The surface covered by this 67-residue minibinder combines an exposed β-strand edge with a neighbouring patch of helices. It belongs to a bacterial tRNA-guanine(15) transglycosylase-like domain-containing protein, the target. All structures and outcomes described here are computed predictions, and none has been verified by measurement.

Target sequence: MFSFKLLAKDKPRHLLGIGEIVDIFEVVKRGIDLFDCVLPTRLARTGRLFSKKAERFRIHIRNEQYTNDPRPIENECECYTCRNFSRAYLRHLLMAKKLLAIQLASIHNLYFLESLMRRIRTAIKEKGLAELKKEWFSTT

Starting binder: QHLNYLGLMMMLINKKLSKYPGKTPEEIAYEIAEELKEKGKIDKYEIREIFYNEDKDNFFAMVIYTR

This is the structural model for those sequences.
Amino acid sequence: MFSFKLLAKDKPRHLLGIGEIVDIFEVVKRGIDLFDCVLPTRLARTGRLFSKKAERFRIHIRNEQYTNDPRPIENECECYTCRNFSRAYLRHLLMAKKLLAIQLASIHNLYFLESLMRRIRTAIKEKGLAELKKEWFSTT
Amino acid sequence: QHLNYLGLMMMLINKKLSKYPGKTPEEIAYEIAEELKEKGKIDKYEIREIFYNEDKDNFFAMVIYTR
């Protein structure tokens, strides 16, 4: 449970240890007061990386399918990790238990969330939040 | 602040601005984060994104922090 200076006893619906993208949209839509989450680094330590087109918006980089995958985590992502490293390289580092893997994965996961928040900001200003949500959830 | 990516955590602050007359979203987010730091709940933090939703009179602040 996370507490703030208002110290409300409200228990917000929260992203408890997960990066559920649907929860972010619901917080914005409903105006839910506050919640916390431990997302970018905690997911990165287990090899879970945000990807818009992946099931539940994340891939598990330890999966054998990525052993020789030369693509970045996310096409067109501008984060340091996606610009410089492949999925295969990240998988190798993570399987070898290198701290660098966690740092690179965390950079990507944080950048992904910040980028989503910026898109949500724009969508709110343009009254297009429903359209943005449809874009993110229309293909499953 | 230069945060260590190995221990970073995130919180989302979502508050109605009208409940804090005379304060900006930035001031409110800073006060919340400083209170948590004073209580020993977080160590270092950065406020990365702040925006206001006029239709709902609430603002969001994305805070990246270490414990």

Each variant introduces mutations into the template, the best binder so far, and is compared with it.

## Variant 1: positions 5, 6 and 10

The first variant combines p.Tyr5Trp, p.Leu6Phe and p.Met10Arg. Binder Tyr5 rests on target Ser106 and Ile107, binder Leu6 on target Leu99, Ile102 and Gln103, and binder Met10 on target Leu113. In the model, the combination probably impairs binding severely, and the template stays. No reliable bound arrangement emerges. Burial of the arginine's charge could be responsible, as could the bulkier loop residues.

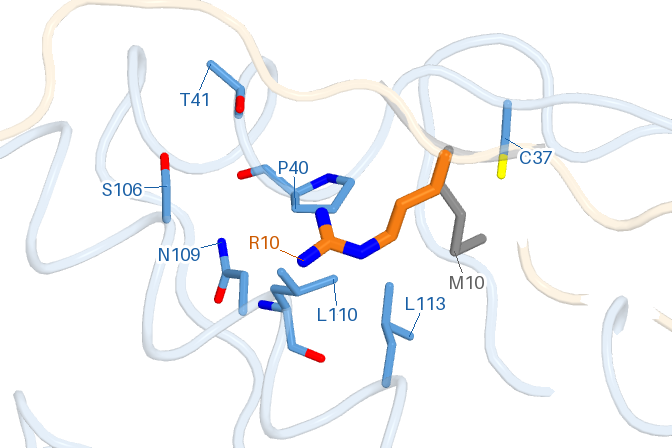
The p.Met10Arg site is overlaid on the template's pose near target Cys37, Leu110 and Leu113, with the old side chain gray, the new one orange and target residues blue. These views use one predicted model apiece and draw its polar contacts as dashes; the description keeps to bonds found in a majority of the models.

## Variant 2: positions 35 and 55

The mutations are p.Glu35Asn and p.Asp55Glu. Binder Glu35 grazes target Phe4, and binder Asp55 forms a salt bridge with target Lys127. Under this pair, predicted binding is essentially unaffected, and the template is retained. Neither new residue keeps a steady target contact, suggesting that the original contacts contribute little.

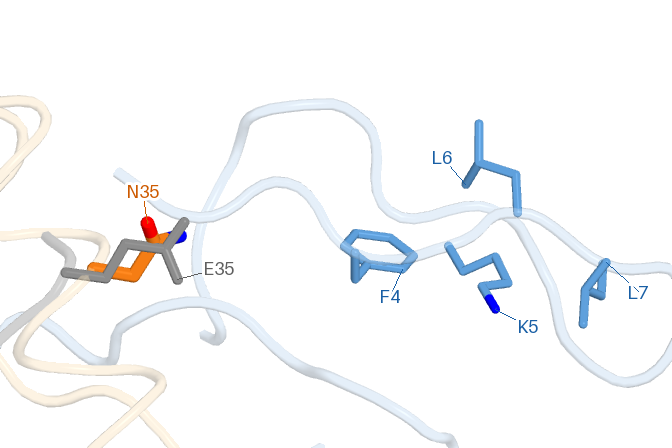
The p.Glu35Asn site is shown with target Phe4 through Leu7.

## Variant 3: positions 12 and 20

Here p.Leu12Tyr accompanies p.Tyr20Met. Binder Leu12 lies against target Phe35, while binder Tyr20 has no lasting target contact. Predicted binding after these mutations is reduced, and neither is kept. The model cannot place the binder with confidence. Tyrosine may be too large or polar for position 12, although its effect is not isolated.

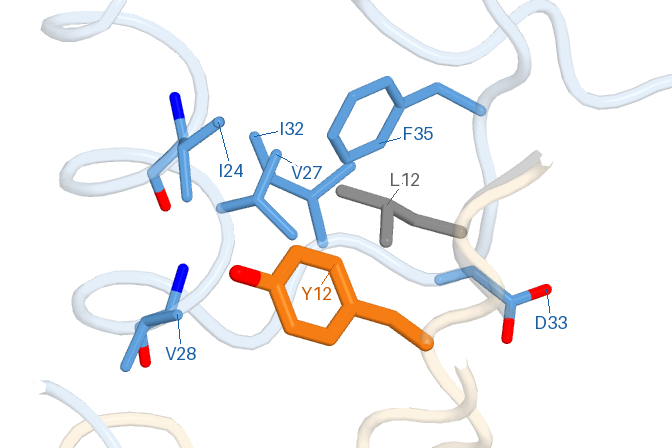
The p.Leu12Tyr site is overlaid on the template's pose near target Val27, Ile32 and Phe35.

## Variant 4: positions 53 and 60

This variant pairs p.Asn53Asp with p.Phe60Trp. Binder Asn53 touches target Ile124, and binder Phe60 covers target Val27 and Val28. Under these mutations, the interface is expected to become stronger, and the variant becomes the template.

Both new residues keep those contacts, and Trp60 also reaches target Gly31. The binder shifts, gaining hydrogen bonds from its Tyr5 backbone to target Ser106 and from its Tyr65 to target Asp36. The larger ring plausibly covers the nonpolar patch more fully, but the gain belongs to the pair.

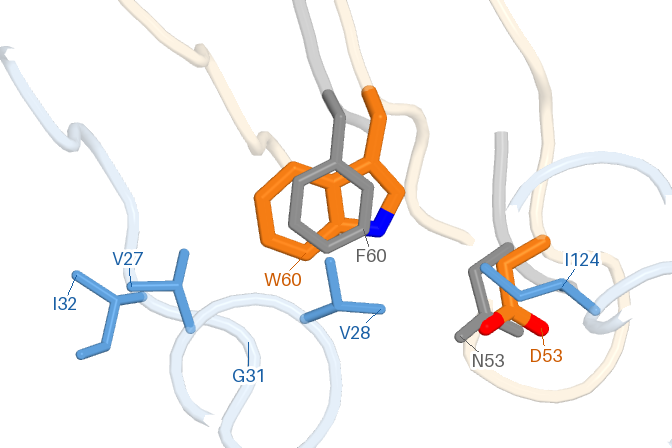
The p.Phe60Trp and p.Asn53Asp sites are shown with target Val27, Val28, Gly31 and Ile124.

## Variant 5: positions 8 and 51

Both p.Leu8Ala and p.Phe51Thr shorten a side chain. Binder Leu8 makes a backbone hydrogen bond to target Thr41, and binder Phe51 sits on target Met117, Arg121 and Ile124. According to the model, the pair likely diminishes binding, so it is dropped. Ala8 preserves the hydrogen bond, whereas Thr51 no longer reaches target Met117. Lost aromatic packing is the more plausible cause.

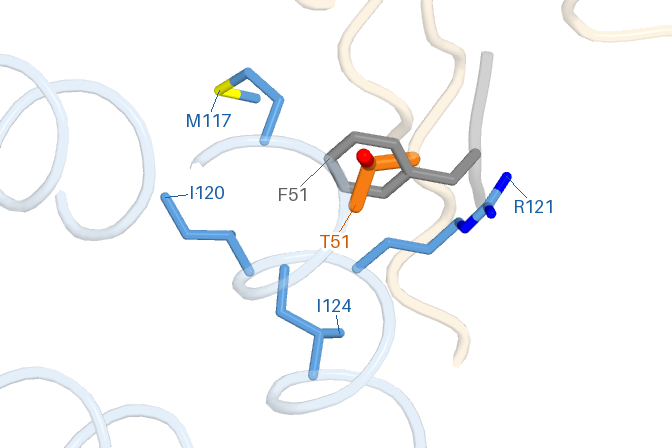
The p.Phe51Thr site is shown with target Met117, Arg121 and Ile124.

## Variant 6: position 10

Now p.Met10Arg appears alone. In this template, binder Met10 pairs its backbone with target Cys37 and packs against both that residue and target Leu113. If arginine is introduced, the predicted verdict is severe impairment, and the template stands. No dependable binding mode is found, probably because this nonpolar site cannot accommodate a charge. This mutation could therefore suffice to explain variant 1.

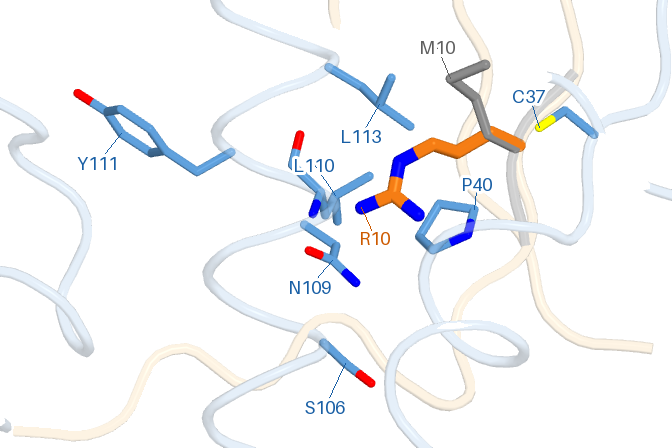
The p.Met10Arg site is overlaid on the template's pose near target Cys37, Pro40 and Leu113.

## Variant 7: positions 6, 12 and 53

The mutations are p.Leu6Thr, p.Leu12Met and p.Asp53Met. Binder Leu6 touches target Ile102 and Gln103, and binder Asp53 touches target Ile124. Binder Leu12 lies against target Phe35 and Met117, pairing its backbone with the former. In the model, this set probably impairs binding greatly, and it is discarded. The binder's placement is uncertain, so contacts cannot show which mutation is responsible.

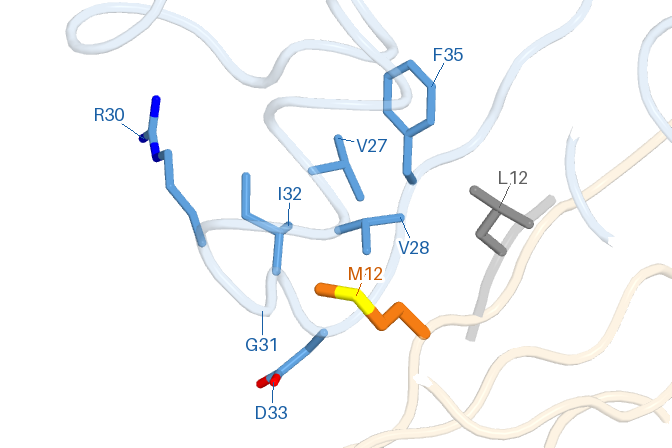
The p.Leu12Met site is overlaid on the template's pose near target Val27, Ile32 and Phe35.

## Variant 8: position 48

The mutation p.Arg48Leu replaces an arginine that rests against target Glu114 and forms a salt bridge with it. Under this mutation, modelled binding is worse, so arginine stays. The leucine only brushes target Glu114, whose negative charge now lies close to that of binder Glu49. Lost attraction and added repulsion may both contribute.

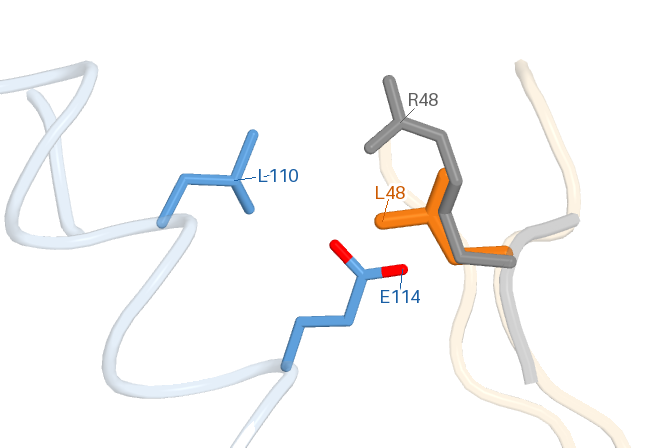
The p.Arg48Leu site is shown with target Leu110 and Glu114.

## Variant 9: positions 12 and 53

This variant joins p.Leu12Tyr to p.Asp53Ser, altering the leucine on target Phe35 and Met117 and the aspartate on target Ile124. Predicted binding after these mutations is sharply reduced, and the template is unchanged. The model again settles on no clear complex. Tyrosine at position 12 is shared with variant 3, which supports, without proving, a poor fit there.

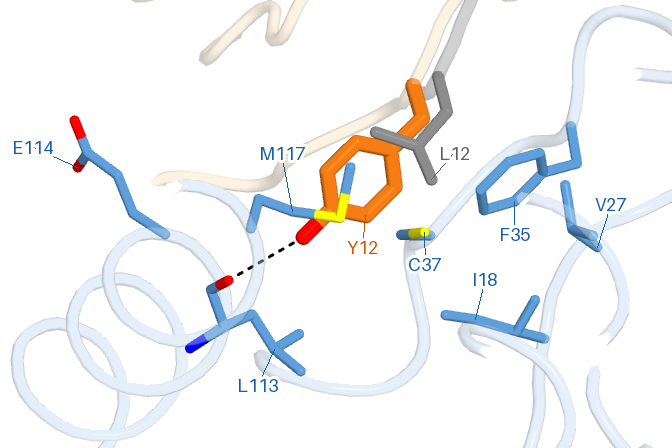
The p.Leu12Tyr site is shown with target Phe35, Leu113 and Met117.

## Variant 10: positions 8, 10 and 60

Here p.Leu8Met and p.Met10Leu accompany the reversion p.Trp60Phe. Binder Leu8 bonds to target Thr41, binder Met10 engages target Cys37 and Leu113, and binder Trp60 covers target Val27, Val28 and Gly31. Under these mutations, the interface is predicted to become weaker, and none is kept.

Met8 retains its backbone bond, but Leu10 loses both packing and backbone pairing with target Cys37, and Phe60 touches only target Val28. Reduced coverage at either site could explain the decline.

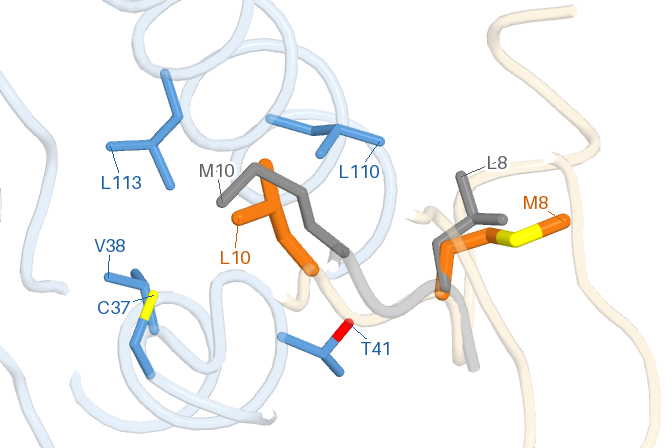
The p.Met10Leu and p.Leu8Met sites are shown with target Cys37, Thr41 and Leu113.

## Variant 11: position 12

The single mutation p.Leu12Ile reshapes the side chain lying on target Phe35 and Met117. From what the model indicates, it likely diminishes binding, and leucine is retained. Ile12 still touches target Met117 but loses its packing and backbone bond with target Phe35. Binder Phe51 and Trp60 also lose some packing. Since the two isomers match in size, branching next to the backbone seems to fit poorly here.

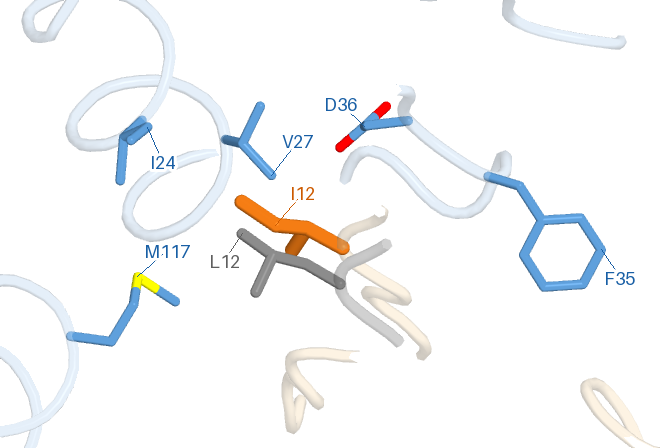
The p.Leu12Ile site is shown with target Val27, Phe35 and Met117.

## Variant 12: position 9

The mutation p.Met9Arg replaces a methionine resting on target Val38. If it is introduced, the computed verdict is no appreciable change, and the template stays. Arg9 keeps the same contact. Adjacent strand residues point in opposite directions, so a charge here may reach solvent in a way that one at position 10 cannot.

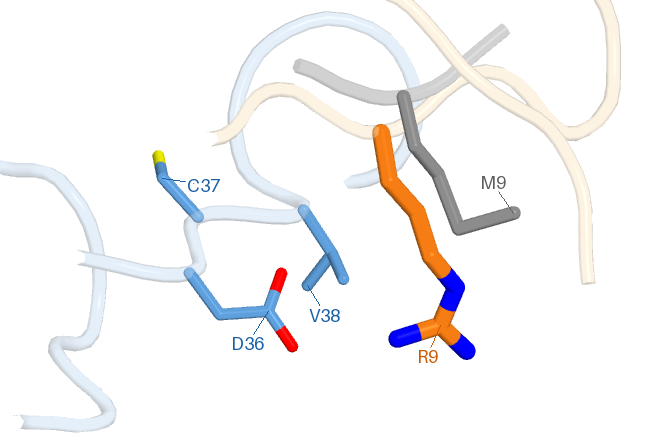
The p.Met9Arg site is shown with target Asp36, Cys37 and Val38.

## Variant 13: position 49

The mutation p.Glu49Leu replaces a glutamate that forms salt bridges with target Arg118 and Arg121. In the model, it probably improves binding substantially, and it is carried forward. Leu49 nestles against both arginines and target Met117. Arginine has a nonpolar stem beneath its charged tip, and covering these stems and the methionine may be worth more than exposed salt bridges, which compete with water.

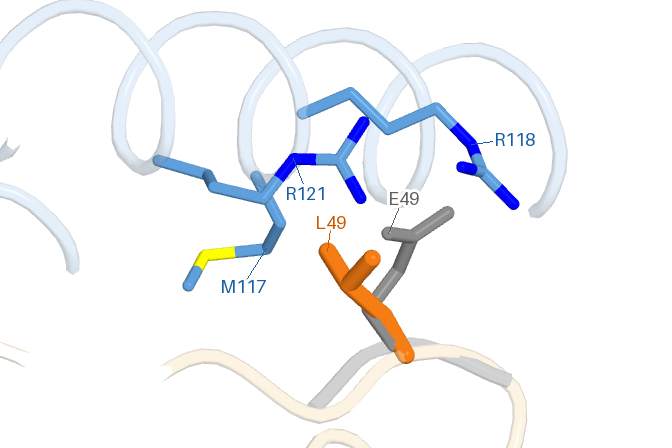
The p.Glu49Leu site is shown with target Met117, Arg118 and Arg121.

## Variant 14: positions 8, 55 and 62

This variant combines p.Leu8Ala, p.Asp55Glu and p.Met62Phe. Binder Leu8 bonds to target Thr41, binder Asp55 pairs with target Lys127, and binder Met62 lies on target Glu114 and Met117. Under these mutations, predicted binding is better, and all three enter the template.

Ala8 keeps the backbone bond, Glu55 only grazes the lysine, and Phe62 adds target Leu113 to the earlier contacts. Binder Met10 also gains target Pro40 and Leu110. The aromatic ring is the likeliest contributor, since the other mutations appeared in variants 2 and 5 without a gain, but it is not tested alone.

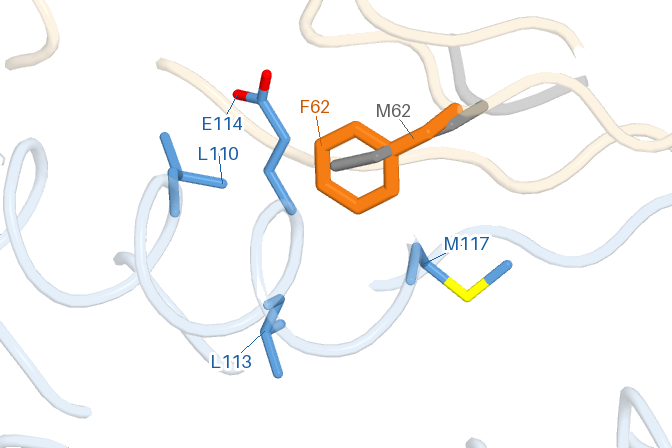
The p.Met62Phe site is shown with target Leu113, Glu114 and Met117.

## Variant 15: positions 9 and 56

The mutations are p.Met9Gly and p.Lys56Arg. Binder Met9 rests on target Val38, and binder Lys56 scarcely reaches target Lys29. Predicted binding after this pair is improved, and both are adopted. Gly9 lightly touches target Cys37, Val38 and Leu110, while Arg56 has no stable target partner. These contacts do not explain the gain.

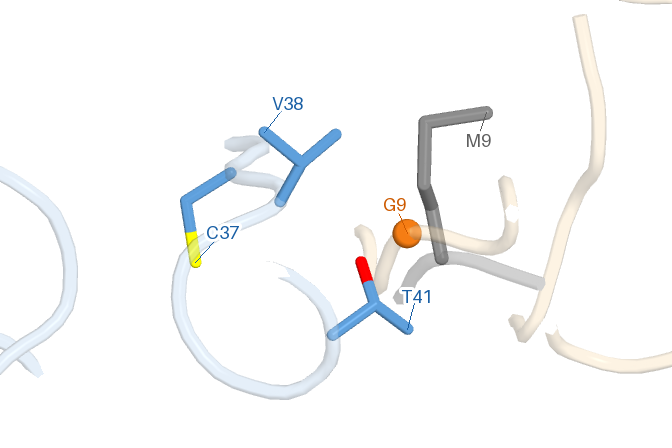
The p.Met9Gly site is shown with target Cys37, Val38 and Thr41.

## Variant 16: positions 13 and 14

Here p.Ile13Val accompanies p.Asn14Gln. Binder Ile13 skims target Asp33 and Leu34, and binder Asn14 hydrogen-bonds to the backbone of target Gly31 and Asp33. Under this pair, the interface is expected to become weaker, and the template is retained.

Val13 makes the same light contacts. Gln14 keeps the bond to target Asp33 but exchanges that to Gly31 for bonds to target Val27 and Ile32. Binder Trp60 loses target Val27 and Val28 while gaining Met117, so the longer amide may disturb neighbouring aromatic packing.

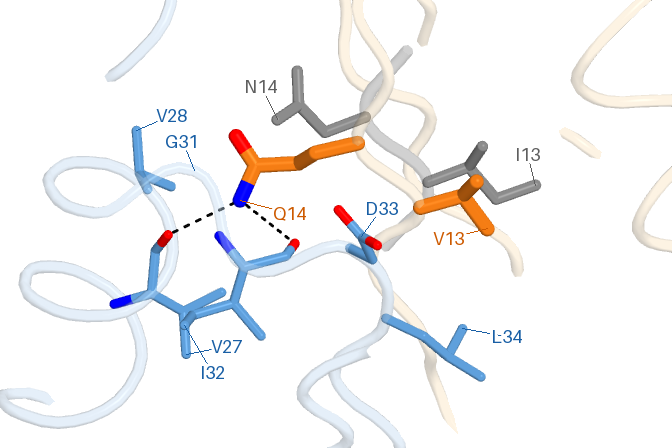
The p.Asn14Gln and p.Ile13Val sites are shown with target Val27, Gly31, Ile32 and Asp33.

## The resulting design

Variant 15 is the best design overall, with a confidently modelled interface and far better predicted binding than the starting binder. It carries p.Leu8Ala, p.Met9Gly, p.Glu49Leu, p.Asn53Asp, p.Asp55Glu, p.Lys56Arg, p.Phe60Trp and p.Met62Phe.

Final binder: QHLNYLGAGMMLINKKLSKYPGKTPEEIAYEIAEELKEKGKIDKYEIRLIFYDEERDNFWAFVIYTR

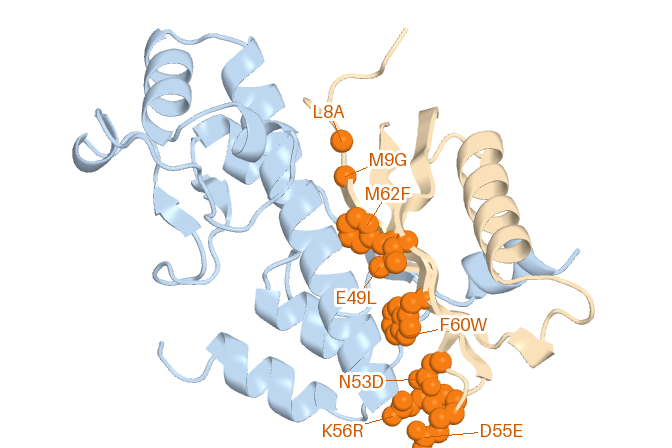
The whole final complex shows the target in pale blue and the binder in pale orange, with side chains that differ from the start as orange spheres.

## What the target wants from a binder

The predictions favor a binder strand whose residues 10, 12 and 14 pair with the backbone of target Cys37, Phe35 and Asp33, respectively. Methionine, leucine and asparagine suit these positions, and every variant altering one fares worse. Positions 8 and 9 accept small residues.

Beside this strand, they favor broad nonpolar coverage: binder Leu49, Phe51 and Phe62 around target Met117, and binder Trp60 over target Val27 and Val28. Of these, only the benefit of Leu49 is isolated. Charge matters site by site: binder Arg48 is worth keeping opposite target Glu114, whereas the salt bridge from position 55 appears dispensable.

The predictions argue against arginine at binder position 10, isoleucine at 12 and leucine at 48. On the less direct evidence of combined mutations, they also disfavor tyrosine at 12, a longer amide at 14 and a small polar residue at 51.